A nanobody against a Roseateles DUF721 protein

The surface this nanobody covers is largely helical, with exposed valines beside an arginine and a polar patch where a helix runs into a loop. It belongs to a DUF721 domain-containing protein from Roseateles. All structures and binding effects here are computed estimates that only experiments could confirm.

Target sequence: MTTRYLPPRPKPAAPEPMDFGQAVSRHGTLAQLGQRLQASQRHLAVISVALPAGMRQFVQAGTLDDQGWTVVAHNAAIATKLRHMQPVLLRLLQEQGLLLEGELRIRVRQS

Starting nanobody: EVQLVESGGGVVQPGGSLRLSCVASRIIFRLGTIAWYRQTPGNQRDWLATIFSDGFKRYADSVKGRFTVSRDNAKNTVYLQMNSLRPEDTALYYCRDLETSYWGQGTLVTVSS

Computed backbone of the complex, before any changes:
Amino acid sequence: MTTRYLPPRPKPAAPEPMDFGQAVSRHGTLAQLGQRLQASQRHLAVISVALPAGMRQFVQAGTLDDQGWTVVAHNAAIATKLRHMQPVLLRLLQEQGLLLEGELRIRVRQS
Amino acid sequence: EVQLVESGGGVVQPGGSLRLSCVASRIIFRLGTIAWYRQTPGNQRDWLATIFSDGFKRYADSVKGRFTVSRDNAKNTVYLQMNSLRPEDTALYYCRDLETSYWGQGTLVTVSS
């Protein structure tokens, strides 16, 4: 819980507390996005061990959130192959301690 | 063809330490995300630790606090520092580059009196 009390400014009160809060929130949001992107790439690195070499270039890291991780297939054929492998991919991630209680989602890249 | 090569295994007393190294067989190949495993006869390989290309590290509960993985990108080498070794750590130790799926031949660690 973050408690933020900013005293009223004596002169231009309206923009400074909100502007500072907005700036802090924006930089915090960018840092969170960067951390989630790096973590998503780590998930992709882990599952890459199970992907045939010709398949890896058609698989991308997707969204990582509190409910799970998305891996993005270039097309529907790749997604079908990933779905057939899903128990193996999930086991690999869980062995690394990455997706212990989350789901592994498979999506097709939108053109 | 690229292979990974482990080294640094040997015989050590309980409580001792060893440092394992993982390199690529060809100098042009850059190590990516490296995971360490160990295997005893008749068992599957157990995951121990991973160091990602960005330096992030993960450890199995069984070795957390005793083993440390690290990398030296200038030497294209990944290390596994093993401290407070126990007889149950006796095993063949492997590194694997997760992006290429190749295993090395392993290096033997024996912890005994």

Numbering is sequential along each chain, not by an antibody scheme. In the starting design, the first running best, the binder's CDR2 surrounds target Arg42: Asp54 forms a salt bridge with it, while Phe52 and Phe56 lie against it. Binder Phe52 also reaches target Val46. Binder Trp47, Thr50 and Arg58 hydrogen-bond to target Gln96, and CDR3 covers target Val46 and Val49. Every swap below is in the binder.

Think of p.Asp54Trp with p.Phe56Tyr as a large downgrade to predicted binding. The mutant has no reliable placement on the target, so its contacts are unknown. Tryptophan cannot replace Asp54's salt bridge to target Arg42, a plausible cause, though two swaps arrive together.

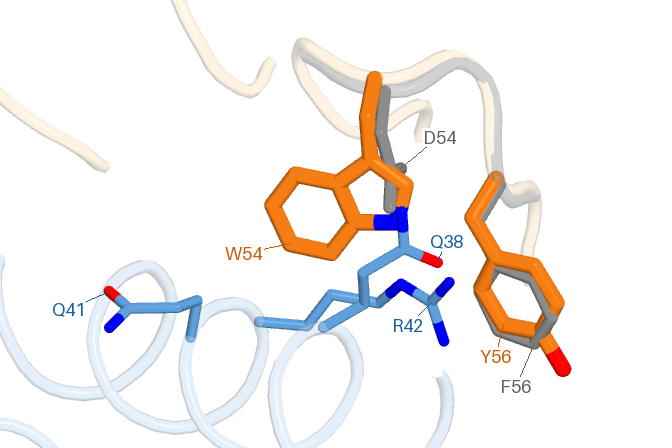
p.Asp54Trp and p.Phe56Tyr laid onto the earlier pose near target Gln38, Gln41 and Arg42, with old side chains gray, new ones orange and target residues blue. Throughout, dashed lines are the polar contacts of just the one model drawn; the text goes by what most predictions agree on, which may be fewer bonds.

The binder with p.Phe56Tyr and p.Ser101Gly is predicted to be comparable to the running best. Tyrosine rests on target Arg42 as phenylalanine did. Glycine gives up serine's hydrogen bond to the backbone of target Val49, and binder Leu98 loses its packing against target Val46. Neither swap is kept.

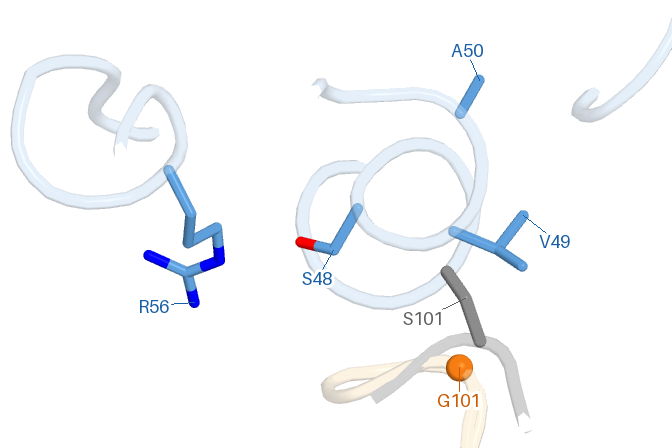
p.Ser101Gly beside target Ser48, Val49, Ala50 and Arg56.

Let's talk about p.Ser101Gly alone. It helps predicted binding and joins the running best. The hydrogen bond to target Val49 again disappears, leaving only a glancing touch, so the contacts do not explain the gain. The comparison suggests that Tyr56 offsets this benefit in the previous mutant.

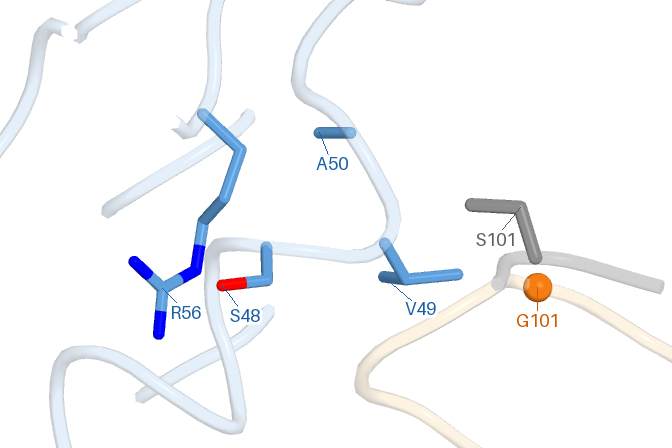
p.Ser101Gly on its own, near target Ser48, Val49 and Arg56.

The pair p.Phe52Tyr and p.Arg58His is strongly unfavorable for predicted binding, and no dependable pose emerges. Phe52 had covered target Arg42 and Val46, while Arg58 had hydrogen-bonded to the backbone of target Gln96 and Gly97. An added hydroxyl may crowd the first site, or a rigid ring may miss the bonds at the second.

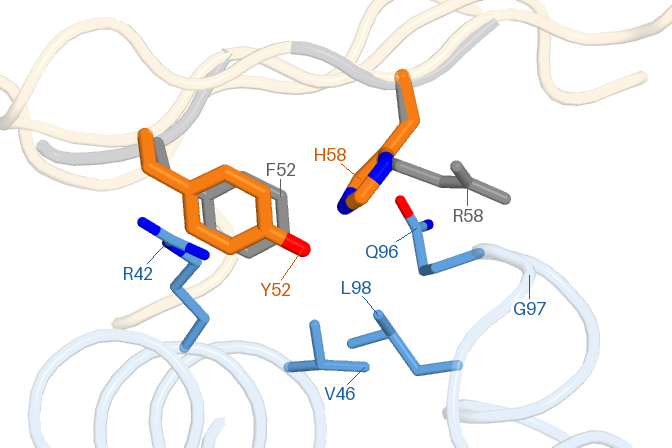
p.Phe52Tyr and p.Arg58His laid onto the earlier pose, with target Arg42, Val46, Gln96 and Gly97.

I'd call p.Phe56Asp with p.Arg96His a loser for predicted binding. Asp56 adds a salt bridge to target Arg42, and His96 keeps arginine's contact with target Val49. However, binder Arg58 now sits near the like-charged Arg42. That repulsion or the loss of the ring at 56 may outweigh the new bridge, and His96 could also contribute.

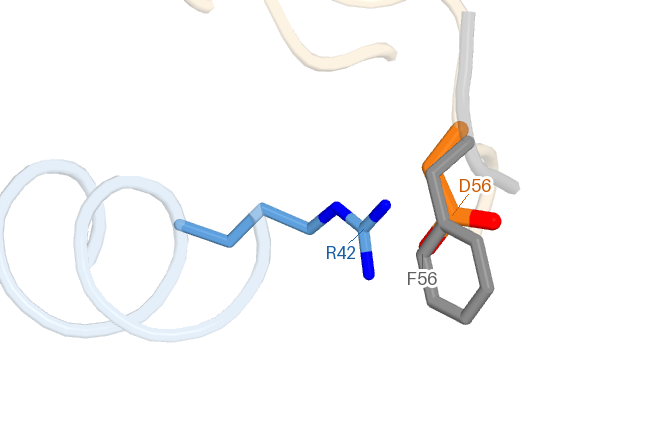
p.Phe56Asp beside target Arg42.

With p.Gly32Lys and p.Arg58Phe, the outcome is a greatly destabilized complex in the prediction, without a settled pose. Gly32, in CDR1, had no steady target contact, although replacing a glycine can reshape a loop. Phenylalanine's side chain cannot make Arg58's hydrogen bonds to target Gln96 and Gly97. Either change could be responsible.

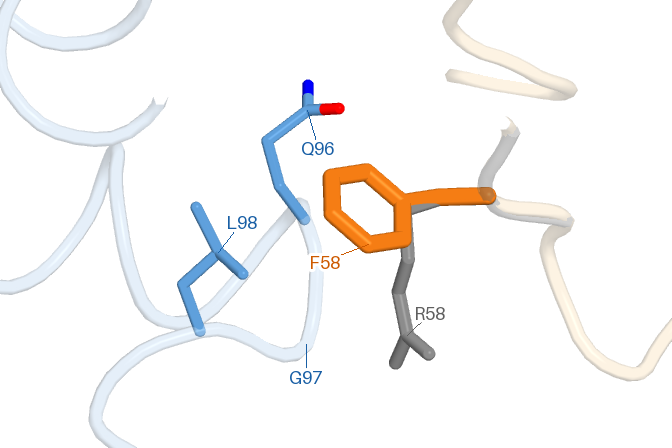
p.Arg58Phe laid onto the earlier pose, by target Gln96, Gly97 and Leu98.

Think of p.Gly32Asn with p.Phe56Tyr as a downgrade to modelled binding. Asn32 makes no steady contact either, and Tyr56 still lies on target Arg42. Yet the pose shifts, and binder Arg96 loses its packing on target Val49. Position 32 may matter indirectly through loop shape, but Tyr56 could share the blame.

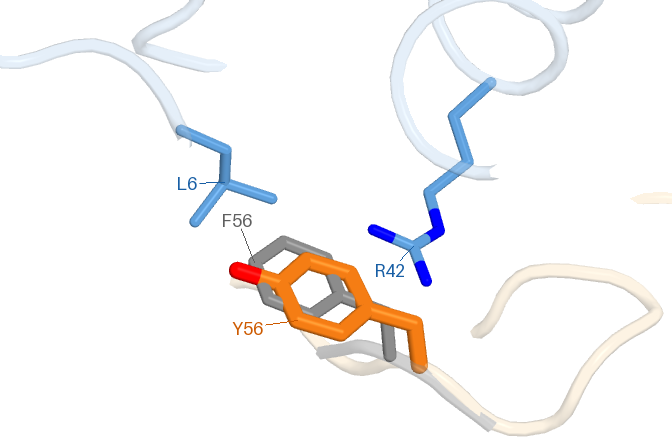
p.Phe56Tyr with target Leu6 and Arg42.

The binder with p.Arg58Asn and p.Leu98Phe is predicted to be a stronger hit, and becomes the running best. Asn58 keeps the hydrogen bonds to the backbone of target Gln96 and Gly97 with a shorter, uncharged side chain. In CDR3, Leu98's backbone hydrogen bond to target Val49 gives way to a broad ring spanning target Val46, Val49 and Gln96. Binder Tyr37 also gains a hydrogen bond to Gln96, and binder Phe52 meets the target's own Leu98. Fuller coverage of the nonpolar valines is an appealing explanation, but this mutant cannot divide the credit.

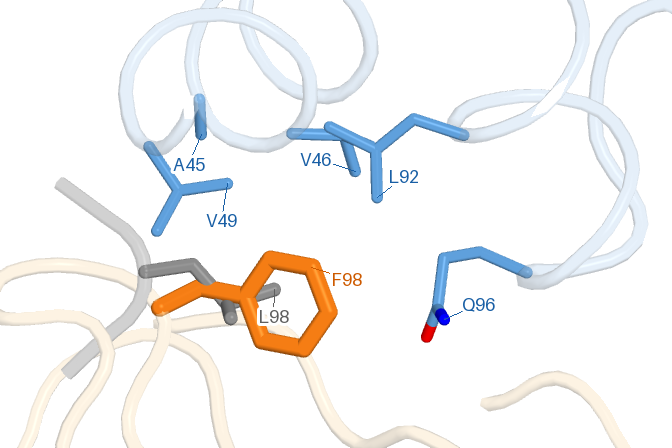
p.Leu98Phe among target Ala45, Val46, Val49, Leu92 and Gln96.

Let's talk about p.Arg96Leu with p.Glu99Asn. The pair improves predicted binding, and both enter the running best. Leu96 only grazes target Val49, as arginine did just before. Glu99 had no steady partner, whereas Asn99 hydrogen-bonds through its backbone to target Arg56. Binder Tyr37 now touches and hydrogen-bonds to target Glu95, while binder Phe52 leaves target Leu98. Since neither new side chain makes a substantial contact, the benefit may come from how CDR3 settles.

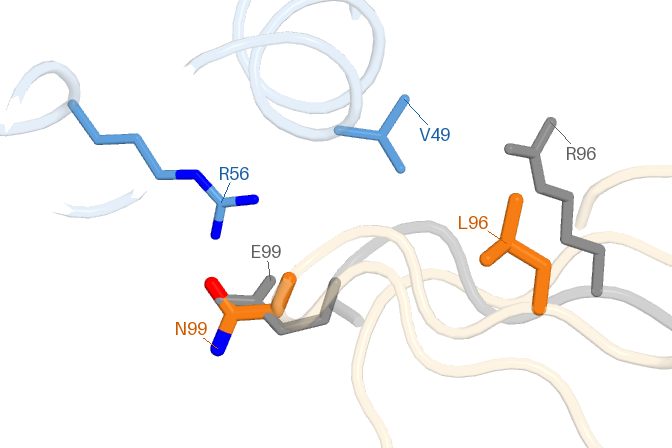
p.Arg96Leu and p.Glu99Asn near target Val49 and Arg56.

Combining p.Thr50Trp and p.Phe56Trp is very unfavorable for computed binding, leaving the nanobody's position uncertain. Thr50 had hydrogen-bonded to target Gln96, and Phe56 had covered target Arg42. Two bulky indoles may not fit, particularly where a small threonine served, but neither is tested alone.

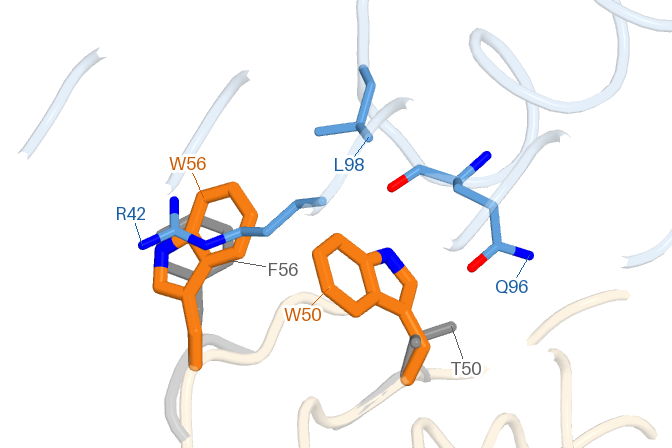
p.Thr50Trp and p.Phe56Trp laid onto the earlier pose, with target Arg42, Gln96 and Leu98.

I'd call the reversal p.Phe98Leu a heavy loser for predicted binding. Leucine touches target Val46 and regains the backbone hydrogen bond to Val49, but loses the ring's packing on Val49 and Gln96. Binder Tyr37 also stops resting on target Glu95. This single swap isolates the value of Phe98 in the running best: broad coverage appears to be worth more than the recovered bond.

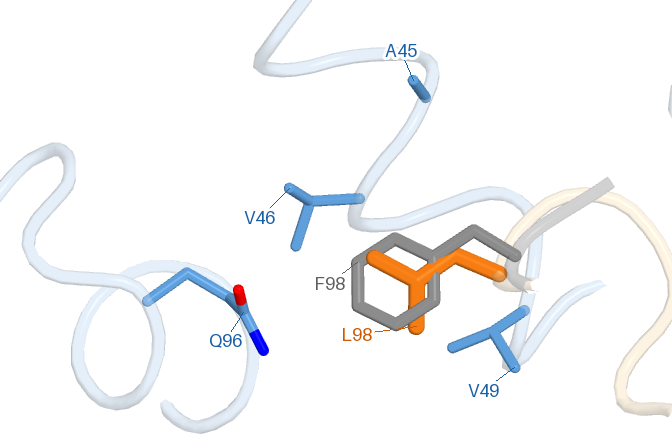
p.Phe98Leu by target Ala45, Val46, Val49 and Gln96.

The outcome of p.Phe56Tyr alone is a complex of about the same predicted stability, and the running best stands. Both rings lie against target Arg42, as aromatic faces often do with arginine. The hydroxyl finds no new partner and seems to add nothing.

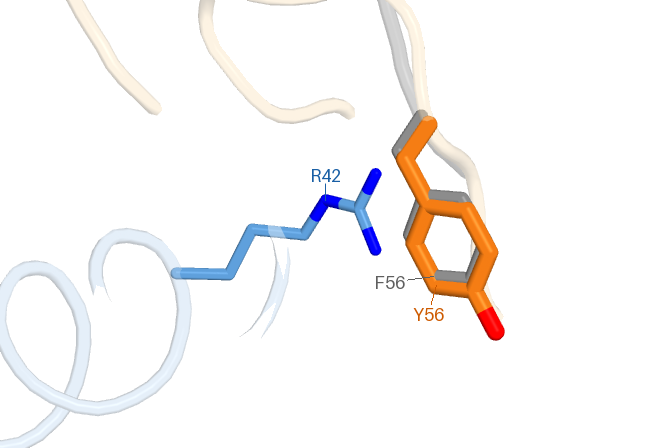
p.Phe56Tyr beside target Arg42.

Think of p.Thr100Arg as a neutral swap for predicted binding. Both side chains merely brush target Arg56, which may be why the added positive charge carries no evident cost. Binder Phe98 picks up contact with target Ala45 without a clear benefit, and Thr100 stays.

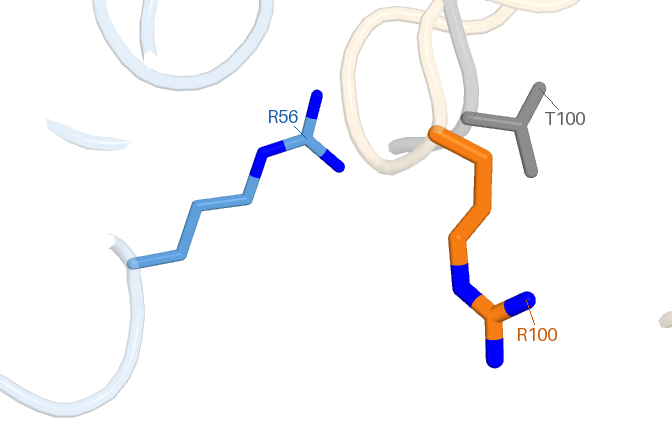
p.Thr100Arg near target Arg56.

The binder with p.Phe52Leu and p.Phe98Ala is predicted to be a far weaker hit than the running best, with no trustworthy pose. The swaps remove both rings that met target Val46, and alanine is too short to span Val49 and Gln96 as well. This fits the importance of Phe98, but cannot tell us the separate cost of Leu52.

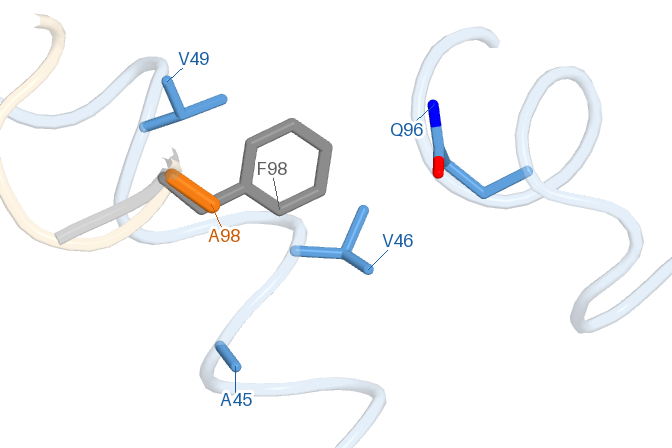
p.Phe98Ala laid onto the earlier pose, among target Ala45, Val46, Val49 and Gln96.

Let's talk about p.Phe98Leu with p.Gly101Tyr. The pair badly hurts predicted binding, and the mutant cannot be placed reliably. Tyrosine adds bulk where glycine just skimmed target Val49. Because Leu98 is already very costly alone, we learn only that Tyr101 does not rescue it.

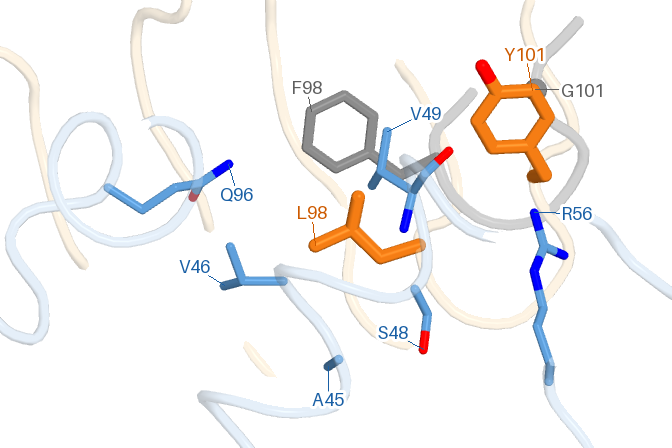
p.Phe98Leu and p.Gly101Tyr near target Val46, Val49, Arg56 and Gln96.

The pair p.Thr33Ala and p.Phe56Tyr is about neutral for predicted binding and is not carried forward. Alanine drops Thr33's faint touch on target Ala45, and Tyr56 keeps a ring on target Arg42. As Tyr56 alone is neutral here, this CDR1 contact probably contributes little.

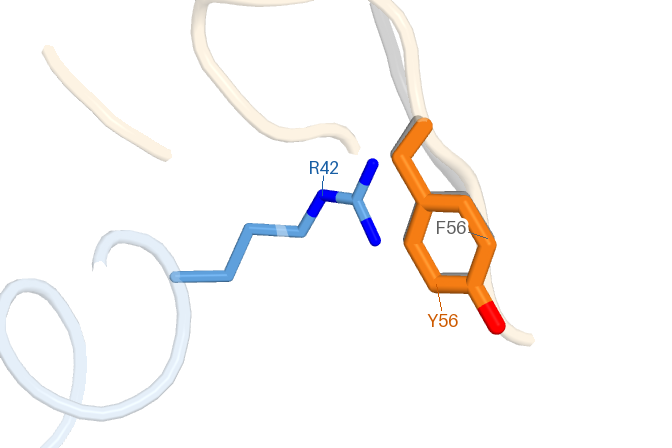
p.Phe56Tyr against target Arg42.

The best design overall carries p.Arg58Asn, p.Arg96Leu, p.Leu98Phe, p.Glu99Asn and p.Ser101Gly. Its predicted binding is far better than that of the start, and its interface is modelled with confidence.

Final nanobody: EVQLVESGGGVVQPGGSLRLSCVASRIIFRLGTIAWYRQTPGNQRDWLATIFSDGFKNYADSVKGRFTVSRDNAKNTVYLQMNSLRPEDTALYYCLDFNTGYWGQGTLVTVSS

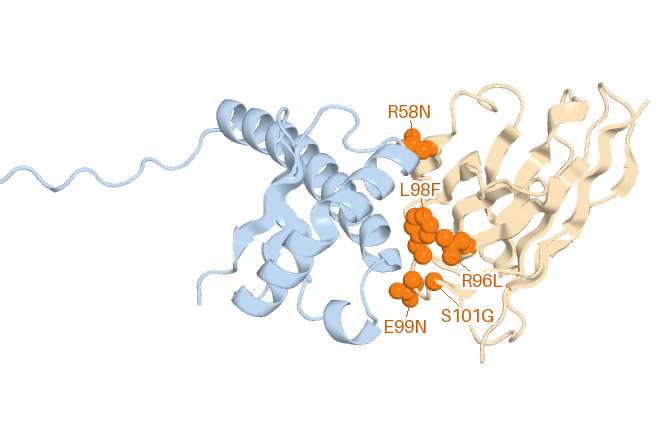
The whole final complex, with the target pale blue, the binder pale orange and side chains that differ from the start as orange spheres.

The predictions favor a binder that covers target Val46, Val49 and Gln96 with an aromatic ring, and phenylalanine at binder position 98 has the clearest support. Around target Arg42, they favor keeping acidic Asp54 and the ring of Phe52, with phenylalanine or, in the later designs, tyrosine at 56. Target Glu95 and Gln96 are served by hydrogen-bonding partners: binder Tyr37 and Trp47 in the framework, and the compact, polar Thr50 and Asn58 in CDR2. Binder Asn99 reaches target Arg56 through its backbone, arriving together with Leu96. Glycine is preferred to serine at 101, while positions 33 and 100 appear tolerant.

Above all, the predictions argue against shrinking the side chain at 98. They also discourage tryptophan at 50, 54 or 56, aspartate at 56, rings at 58, and replacing Gly32 or Phe52, although these warnings come from paired swaps and are less certain.